# Designing a minibinder against fructose-6-phosphate aldolase

The target is a bacterial fructose-6-phosphate aldolase.

Target sequence: MKFFIDTASLSQIEEARDLGILDGVTTNPSLMAKEGITGEAHILQHYAKICEIVEGDVSAEVISTDFEGMIAEGQRLAEIAPNIVVKVPMIKEGVKAIRWFADHGIRTNCTLVFSAGQAILAAKAGATYLSPFIGRIDDINWDGMELIGQIAELYSIQG

Starting minibinder: MSEIEKDAEGVLAFLELARRLGGTVRMVLTAKNGRFEVLELVLRDDRITVSRLSSDGERKLLAVLDKDSFRNFFREVANRGFEIELRGPFPENR

Here is the predicted structure of the unmutated complex.
Amino acid sequence: MKFFIDTASLSQIEEARDLGILDGVTTNPSLMAKEGITGEAHILQHYAKICEIVEGDVSAEVISTDFEGMIAEGQRLAEIAPNIVVKVPMIKEGVKAIRWFADHGIRTNCTLVFSAGQAILAAKAGATYLSPFIGRIDDINWDGMELIGQIAELYSIQG
Amino acid sequence: MSEIEKDAEGVLAFLELARRLGGTVRMVLTAKNGRFEVLELVLRDDRITVSRLSSDGERKLLAVLDKDSFRNFFREVANRGFEIELRGPFPENR
Repeated sequence: MKFFIDTASLSQIEEARDLGILDGVTTNPSLMAKEGITGEAHILQHYAKICEIVEGDVSAEVISTDFEGMIAEGQRLAEIAPNIVVKVPMIKEGVKAIRWFADHGIRTNCTLVFSAGQAILAAKAGATYLSPFIGRIDDINWDGMELIGQIAELYSIQG
Repeated sequence: MSEIEKDAEGVLAFLELARRLGGTVRMVLTAKNGRFEVLELVLRDDRITVSRLSSDGERKLLAVLDKDSFRNFFREVANRGFEIELRGPFPENR
């Protein structure tokens, strides 16, 4: 089981680390902006600060949606620290980038995964992590969720 | 204490952190075939609401648990062989 805090706040990250269970940090441009961190130089510096605090992996998101932009951004992010994982979207250009990063020793986190087919594709491309967007309501072939609902209902104190 | 029991206490500790920060926790359950579901966990007044979080942002309430019933729920889920990830905190209605 793995635990990821989703924040850009250094104090929140330190608190989660001190619980002794933290496996990594995820963040995004909106969370960076919420902490007042804007502009490439400040964002890169902030990622470096996060990487100094945690031993676990830090997911850093590329902004470009084309292959060449993703590669350039991901290389700059990966140079920050060895525990950086480059976060890449599940799109055609992203799958190409994930494969390129894997071939060049750069670990990735594939985001915007909506289905098992996409999860398998990202894994075959060489992604280190998957970040499912939200469970798909129309993935009707998976009966495991009905089981989880039955287990939850069994232990419910108000149902 | 078993590994599953340690993981359950870890979830409860993370829920307490998320509650104090004003957010919710998402538990991502991934099967071997890559299928996944997202559960939203909300700790409020010593109760844990468990909801399915859909891609359209809708939440379907599955259960309301106390900490002891949550430990039993988690054990059953963990024994099903899912890969389990906890993420948060997230703002409510995200």

All structures here are computer models, and every effect on binding is predicted from them rather than measured.

## Step 1: Leu62Gly

Q: What happens if Leu62, on the binder's fourth strand, is reduced to glycine?

A: Leu62Gly is predicted to leave binding about the same, so the starting design remains the reference, the best design so far. The leucine rests against target Gly149, whereas glycine only grazes target Ala152 and Glu153. Elsewhere, binder Phe14 loses contact with target Ile5. Removing a whole side chain at no clear cost suggests that this leucine contributes little.

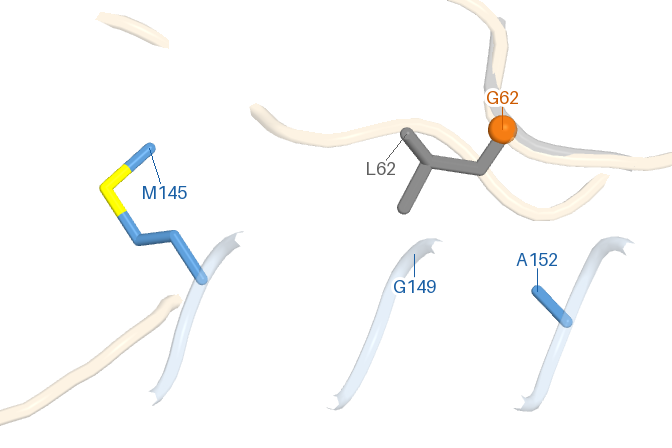
Leu62Gly beside target Met145, Gly149 and Ala152, with the old side chain in gray, the new in orange and target residues in blue. Each close-up shows one of several predicted models, with close polar atoms joined by dashes; the discussion ignores those that don't recur across predictions.

## Step 2: Arg47Tyr

Q: How does the design fare with tyrosine in place of Arg47, on its third strand?

A: Arg47Tyr scores level with the reference and is not kept. Arginine lies against target Ile157, while tyrosine finds no consistent partner, and binder Phe14 again parts from target Ile5. The arginine's contact appears dispensable.

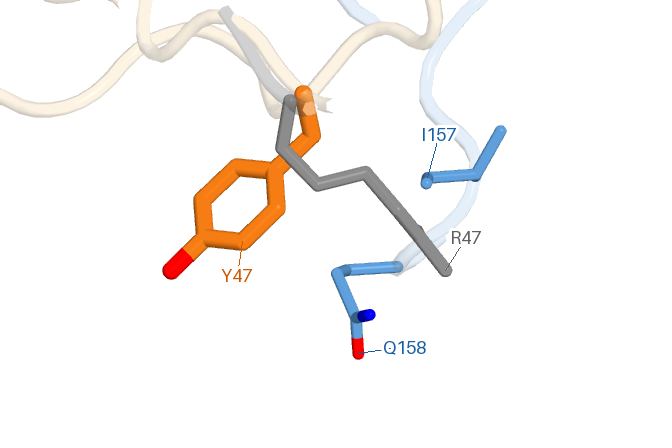
Arg47Tyr near target Ile157 and Gln158.

## Step 3: Asp66Pro

Q: What does proline do at Asp66, in the loop after the binder's fourth strand?

A: Asp66Pro makes no clear difference to predicted binding, and the reference stands. Aspartate touches target Ile157, but proline makes no lasting contact. Nearby, binder Val64 loses its backbone hydrogen bonds to target Ser156 and Ile157, and binder Leu65 replaces Ala63 against target Ser156. Binder Ser55 gains a backbone hydrogen bond with target Arg136. Proline restricts the backbone, which may explain the local rearrangement, and the gains may offset the losses.

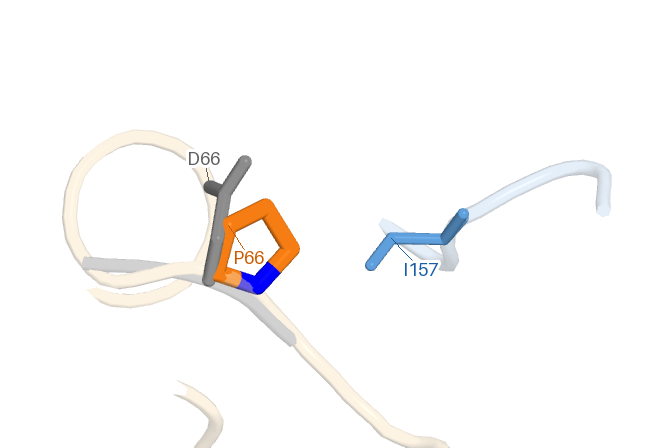
Asp66Pro next to target Ile157.

## Step 4: Arg26Ile

Q: What follows from exchanging Arg26, on the binder's first strand, for isoleucine?

A: The Arg26Ile design is predicted to bind about as well as the reference and is set aside. Arginine only brushes target Ile134. Isoleucine settles against it, and binder Phe90 joins in. Pairing hydrophobic side chains is sensible chemistry, yet these added contacts bring no evident advantage.

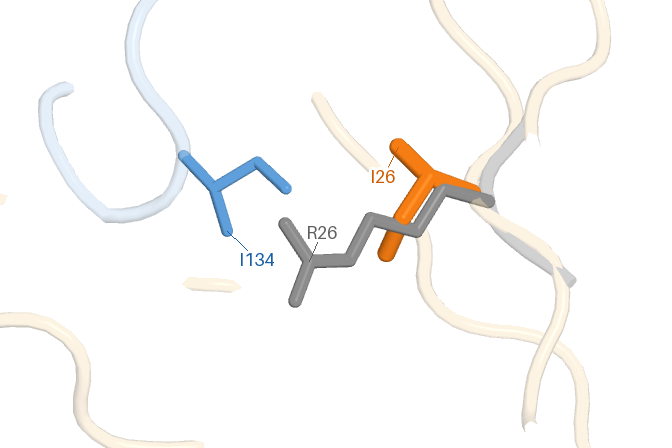
Arg26Ile beside target Ile134.

## Step 5: Ser54Thr

Q: Does it matter whether position 54, on the binder's third strand, is serine or threonine?

A: Ser54Thr has no appreciable effect on predicted binding, so serine stays. The serine contacts target Ile137, while threonine, with its extra methyl group, only skims target Ile134. The contact with Ile137 seems to count for little.

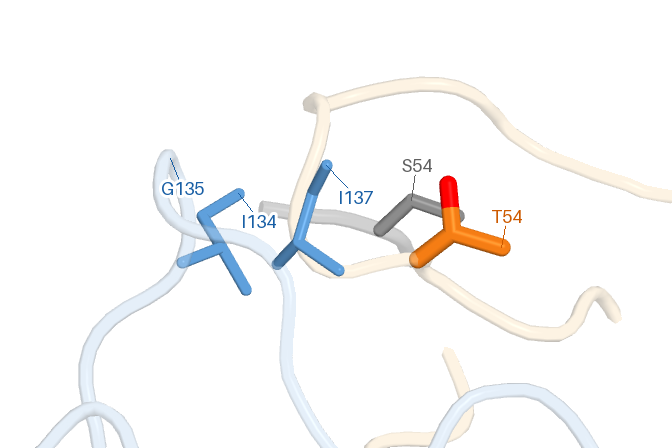
Ser54Thr with target Ile134, Gly135 and Ile137.

## Step 6: Leu65Ile

Q: What if Leu65, on the binder's fourth strand, becomes its isomer, isoleucine?

A: Leu65Ile scores alongside the reference and is not adopted. Both side chains lie against target Tyr155, so either hydrophobic shape seems to suit that ring. Binder Val28 loses contact with target Pro132, and binder Ser69 loses its hydrogen bond to the backbone of target Tyr155, without an apparent penalty.

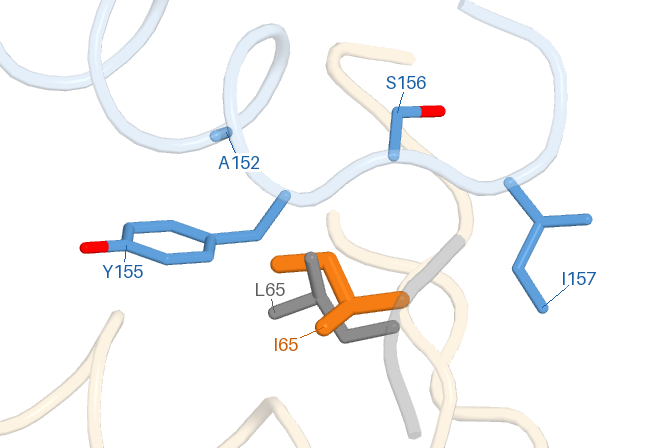
Leu65Ile near target Ala152, Tyr155, Ser156 and Ile157.

## Step 7: Phe36Tyr

Q: What is the effect of adding a hydroxyl group to Phe36, on the binder's second strand?

A: Phe36Tyr is predicted to impair binding, and phenylalanine is retained. The phenylalanine nestles among target Val113, Phe114, Ser115, Pro132 and Gly135. Tyrosine keeps Pro132 and reaches Arg136 but gives up the rest, and binder Leu86 also loses target Met1.

A likely explanation is that this largely nonpolar site fits the plain ring closely. A hydroxyl needs extra room and a hydrogen-bond partner, and without them the ring may be forced to shift.

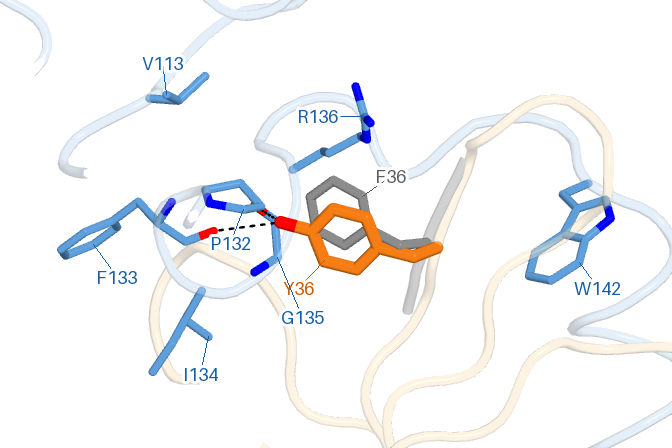
Phe36Tyr among target residues including Val113, Pro132, Gly135 and Arg136.

## Step 8: Phe73Tyr

Q: How does the same exchange play out at Phe73, in the binder's second helix?

A: With Phe73Tyr, predicted binding is essentially unchanged, as is the reference. Phenylalanine touches Ile148, Ile151, Ala152 and Tyr155 on a target helix, and tyrosine keeps all but Ile148. Binder Glu37 and Arg52 lose target Trp142 and Met145, respectively, and binder Ser69 loses its hydrogen bond to target Tyr155. This ring stays with most of its partners, which may be why the hydroxyl is tolerated here and not at position 36.

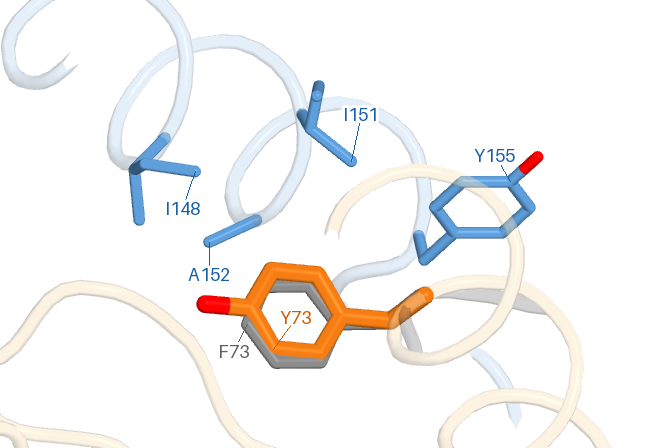
Phe73Tyr against target Ile148, Ile151, Ala152 and Tyr155.

## Step 9: Leu62Met

Q: Back on the binder's fourth strand, what does methionine do at position 62?

A: Leu62Met is predicted neither to boost nor to diminish binding, and it is dropped. Where leucine meets target Gly149, the longer, flexible methionine reaches target Met145, Ile148 and Ala152. Binder Arg26 also comes against target Ile134. Since glycine, leucine and methionine all fare alike, side-chain size at this position appears to matter little.

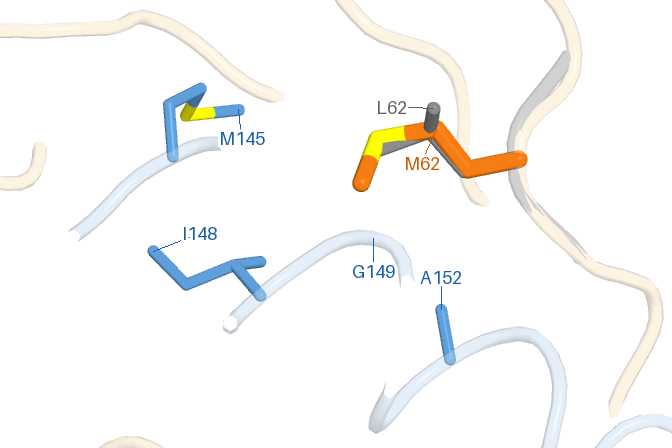
Leu62Met with target Met145, Ile148, Gly149 and Ala152.

## Step 10: Leu29Phe

Q: What comes of an aromatic ring in place of Leu29, on the binder's first strand?

A: Leu29Phe scores about even with the reference, which keeps its leucine. Either residue contacts target Ile148. In the mutant, binder Ser55 also meets target Ile137, and binder Phe82 meets target Gly144. The ring is accommodated, but leucine presumably already supplies the hydrophobic surface this spot can use.

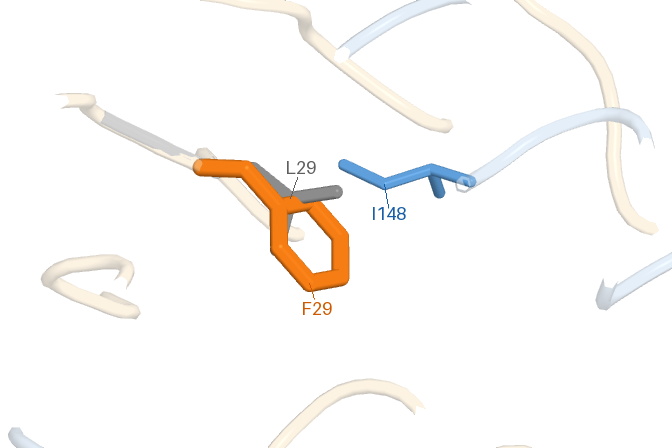
Leu29Phe beside target Ile148.

## Step 11: Arg35Ile

Q: What happens when Arg35, on the binder's second strand, gives way to isoleucine?

A: Predicted binding holds steady with Arg35Ile, and the mutation is not carried forward. Both residues lean on target Trp142. This suggests that the positive charge is unnecessary and that either side chain can offer enough surface to the tryptophan ring.

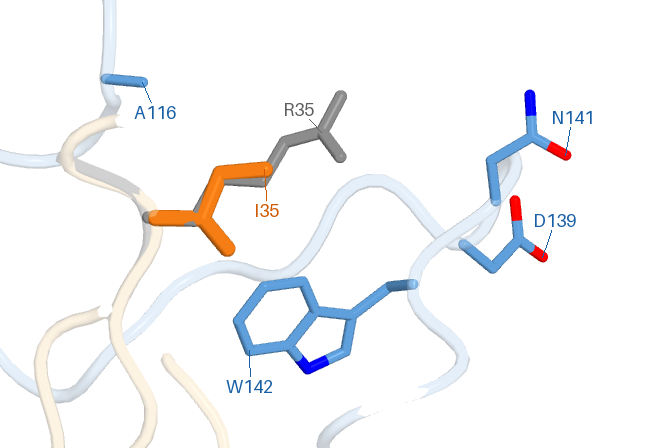
Arg35Ile near target Trp142, with Ala116, Asp139 and Asn141 also drawn.

## Step 12: Leu21His

Q: How does histidine compare with Leu21, in the binder's first helix?

A: The Leu21His design is predicted to bind much like the reference, so leucine remains. Leucine rests on target Gln12. Histidine preserves that contact and adds hydrogen bonds to target Gln12 and Glu15. Binder Ala13 gains target Leu19, while binder Ser55 loses its backbone hydrogen bond with target Gly135. Histidine suits these polar neighbors, but new hydrogen bonds often just replace those made with water, which could explain the even result.

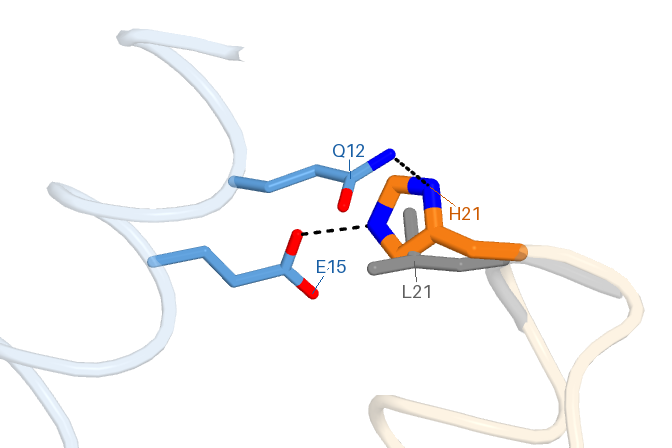
Leu21His beside target Gln12 and Glu15.

## Step 13: Arg87His

Q: And what does histidine do in place of Arg87, on the binder's fifth strand?

A: Arg87His is predicted to improve binding, and this design becomes the reference. Arginine reaches out to touch target Ser131 and hydrogen-bond to the backbone of target Leu130. Histidine trades these for contact with target Phe4. Binder Val38 also gains target Gly135, while binder Phe14 loses target Ile5.

The flanking binder residues, Leu86 and Gly88, already form backbone hydrogen bonds with the target strand bearing Phe4. A compact ring against Phe4 may reinforce that pairing, and it avoids the cost of holding a long, charged side chain in place.

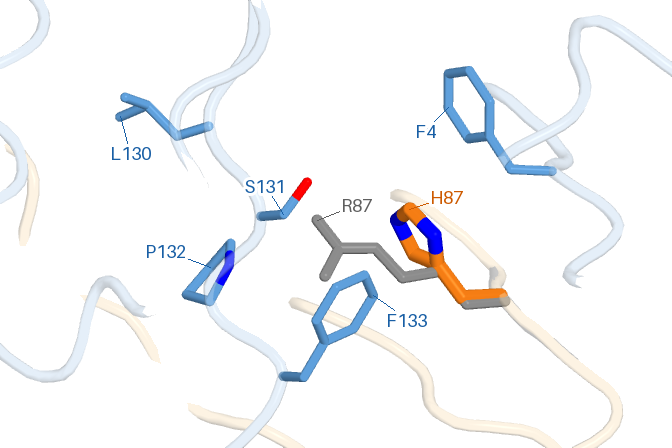
Arg87His with target Phe4, Leu130, Ser131, Pro132 and Phe133.

## Step 14: Gly34Leu

Q: With His87 in place, what if Gly34, on the binder's second strand, becomes leucine?

A: Gly34Leu is predicted to boost binding, so the new reference carries both Leu34 and His87. Glycine has only glancing contact with target Ala116 and Ala119, whereas leucine sits firmly against target Ala119 and Ile120. Binder Phe36 loses target Gly135, and binder Phe82 loses target Trp142. The benefit probably comes from covering a hydrophobic patch of target helix that glycine, lacking a side chain, leaves largely open.

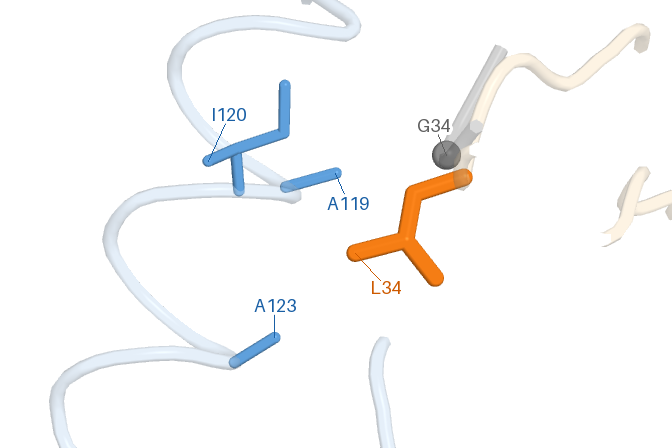
Gly34Leu next to target Ala119, Ile120 and Ala123.

## Step 15: Ser54Ile

Q: What does isoleucine do at Ser54, on the binder's third strand?

A: Ser54Ile scores on a par with the updated reference and is not kept. In this background, serine is only loosely near target Ile134 and Gly135. Isoleucine is no more engaged, brushing target Gly135, Arg136 and Ile137, and binder Val38 loses target Ile134. As with threonine, the added bulk seems to find no snug place on this target loop.

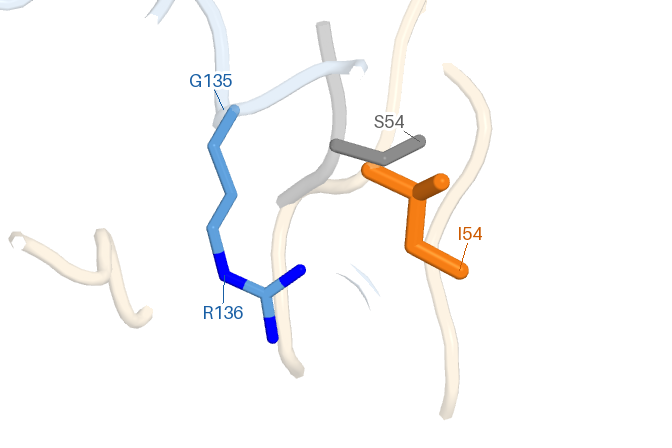
Ser54Ile near target Gly135 and Arg136.

## Step 16: Glu37Tyr

Q: What results from replacing Glu37, on the binder's second strand, with tyrosine?

A: Glu37Tyr leaves predicted binding roughly where it is, and the reference is unchanged. Glutamate touches target Met145, while tyrosine spreads over target Gly144, Met145 and Ile148. Binder Pro89 gains target Ile5, but binder Arg52 loses a hydrogen bond to the backbone of target Met145. The wider hydrophobic contact and the lost bond may cancel out.

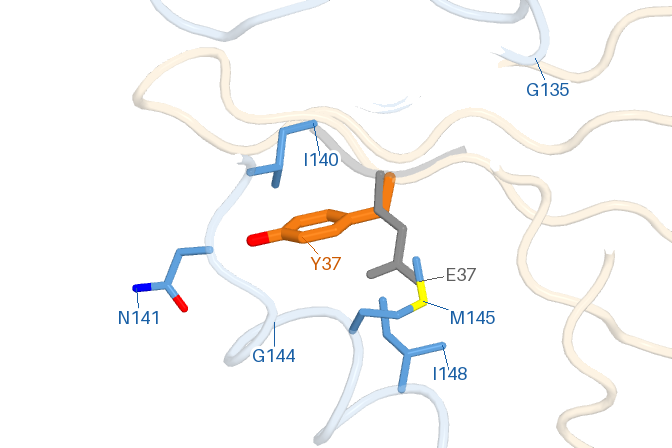
Glu37Tyr among target residues including Gly144, Met145 and Ile148.

## The resulting design

The best design combines Arg87His and Gly34Leu. It is predicted to bind far better than the starting minibinder, and its interface is modelled with confidence.

Final sequence: MSEIEKDAEGVLAFLELARRLGGTVRMVLTAKNLRFEVLELVLRDDRITVSRLSSDGERKLLAVLDKDSFRNFFREVANRGFEIELHGPFPENR

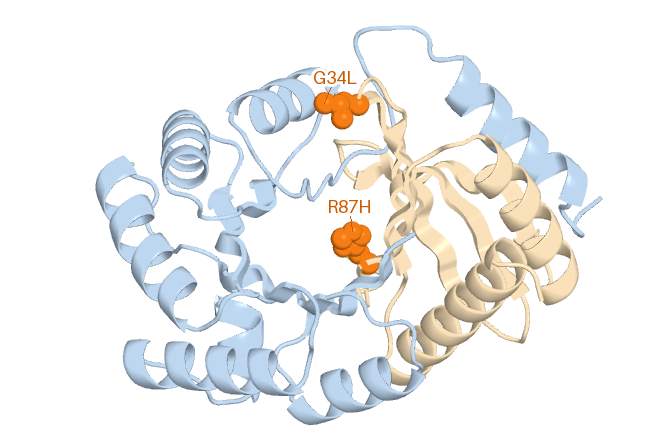
The final complex, with the target in pale blue, the binder in pale orange and the side chains that differ from the start as orange spheres.

## What this target wants from a binder

The predictions favor a broad, mostly hydrophobic interface, with the clearest preferences at three binder positions. Position 34 favors leucine over glycine, placing a hydrophobic side chain against target Ala119 and Ile120. Position 36 favors a plain phenylalanine ring among target Val113, Phe114, Ser115 and Pro132. Position 87 favors a compact histidine against target Phe4 over an extended arginine.

Around these, binder Ile84, Leu86 and Gly88 pair through their backbones with target Lys2, Phe4 and Asp6. Binder Val11, Phe14 and Leu17 cover nonpolar residues near the start of the target chain, and binder Arg20 forms a salt bridge with target Glu15. These positions were not mutated, so their importance is inferred from the structure alone. Binder Leu29, Leu65 and Phe73 cover the target helix bearing Ile148 and Tyr155, and each tolerates the similar side chain tried there.

The change to avoid is tyrosine at position 36. The models also give little reason to add contacts for their own sake, since extra hydrophobic contact at positions 26, 37 and 62 and new hydrogen bonds at position 21 bring no predicted gain. They favor side chains that fit a particular patch of the target while leaving Phe36 seated.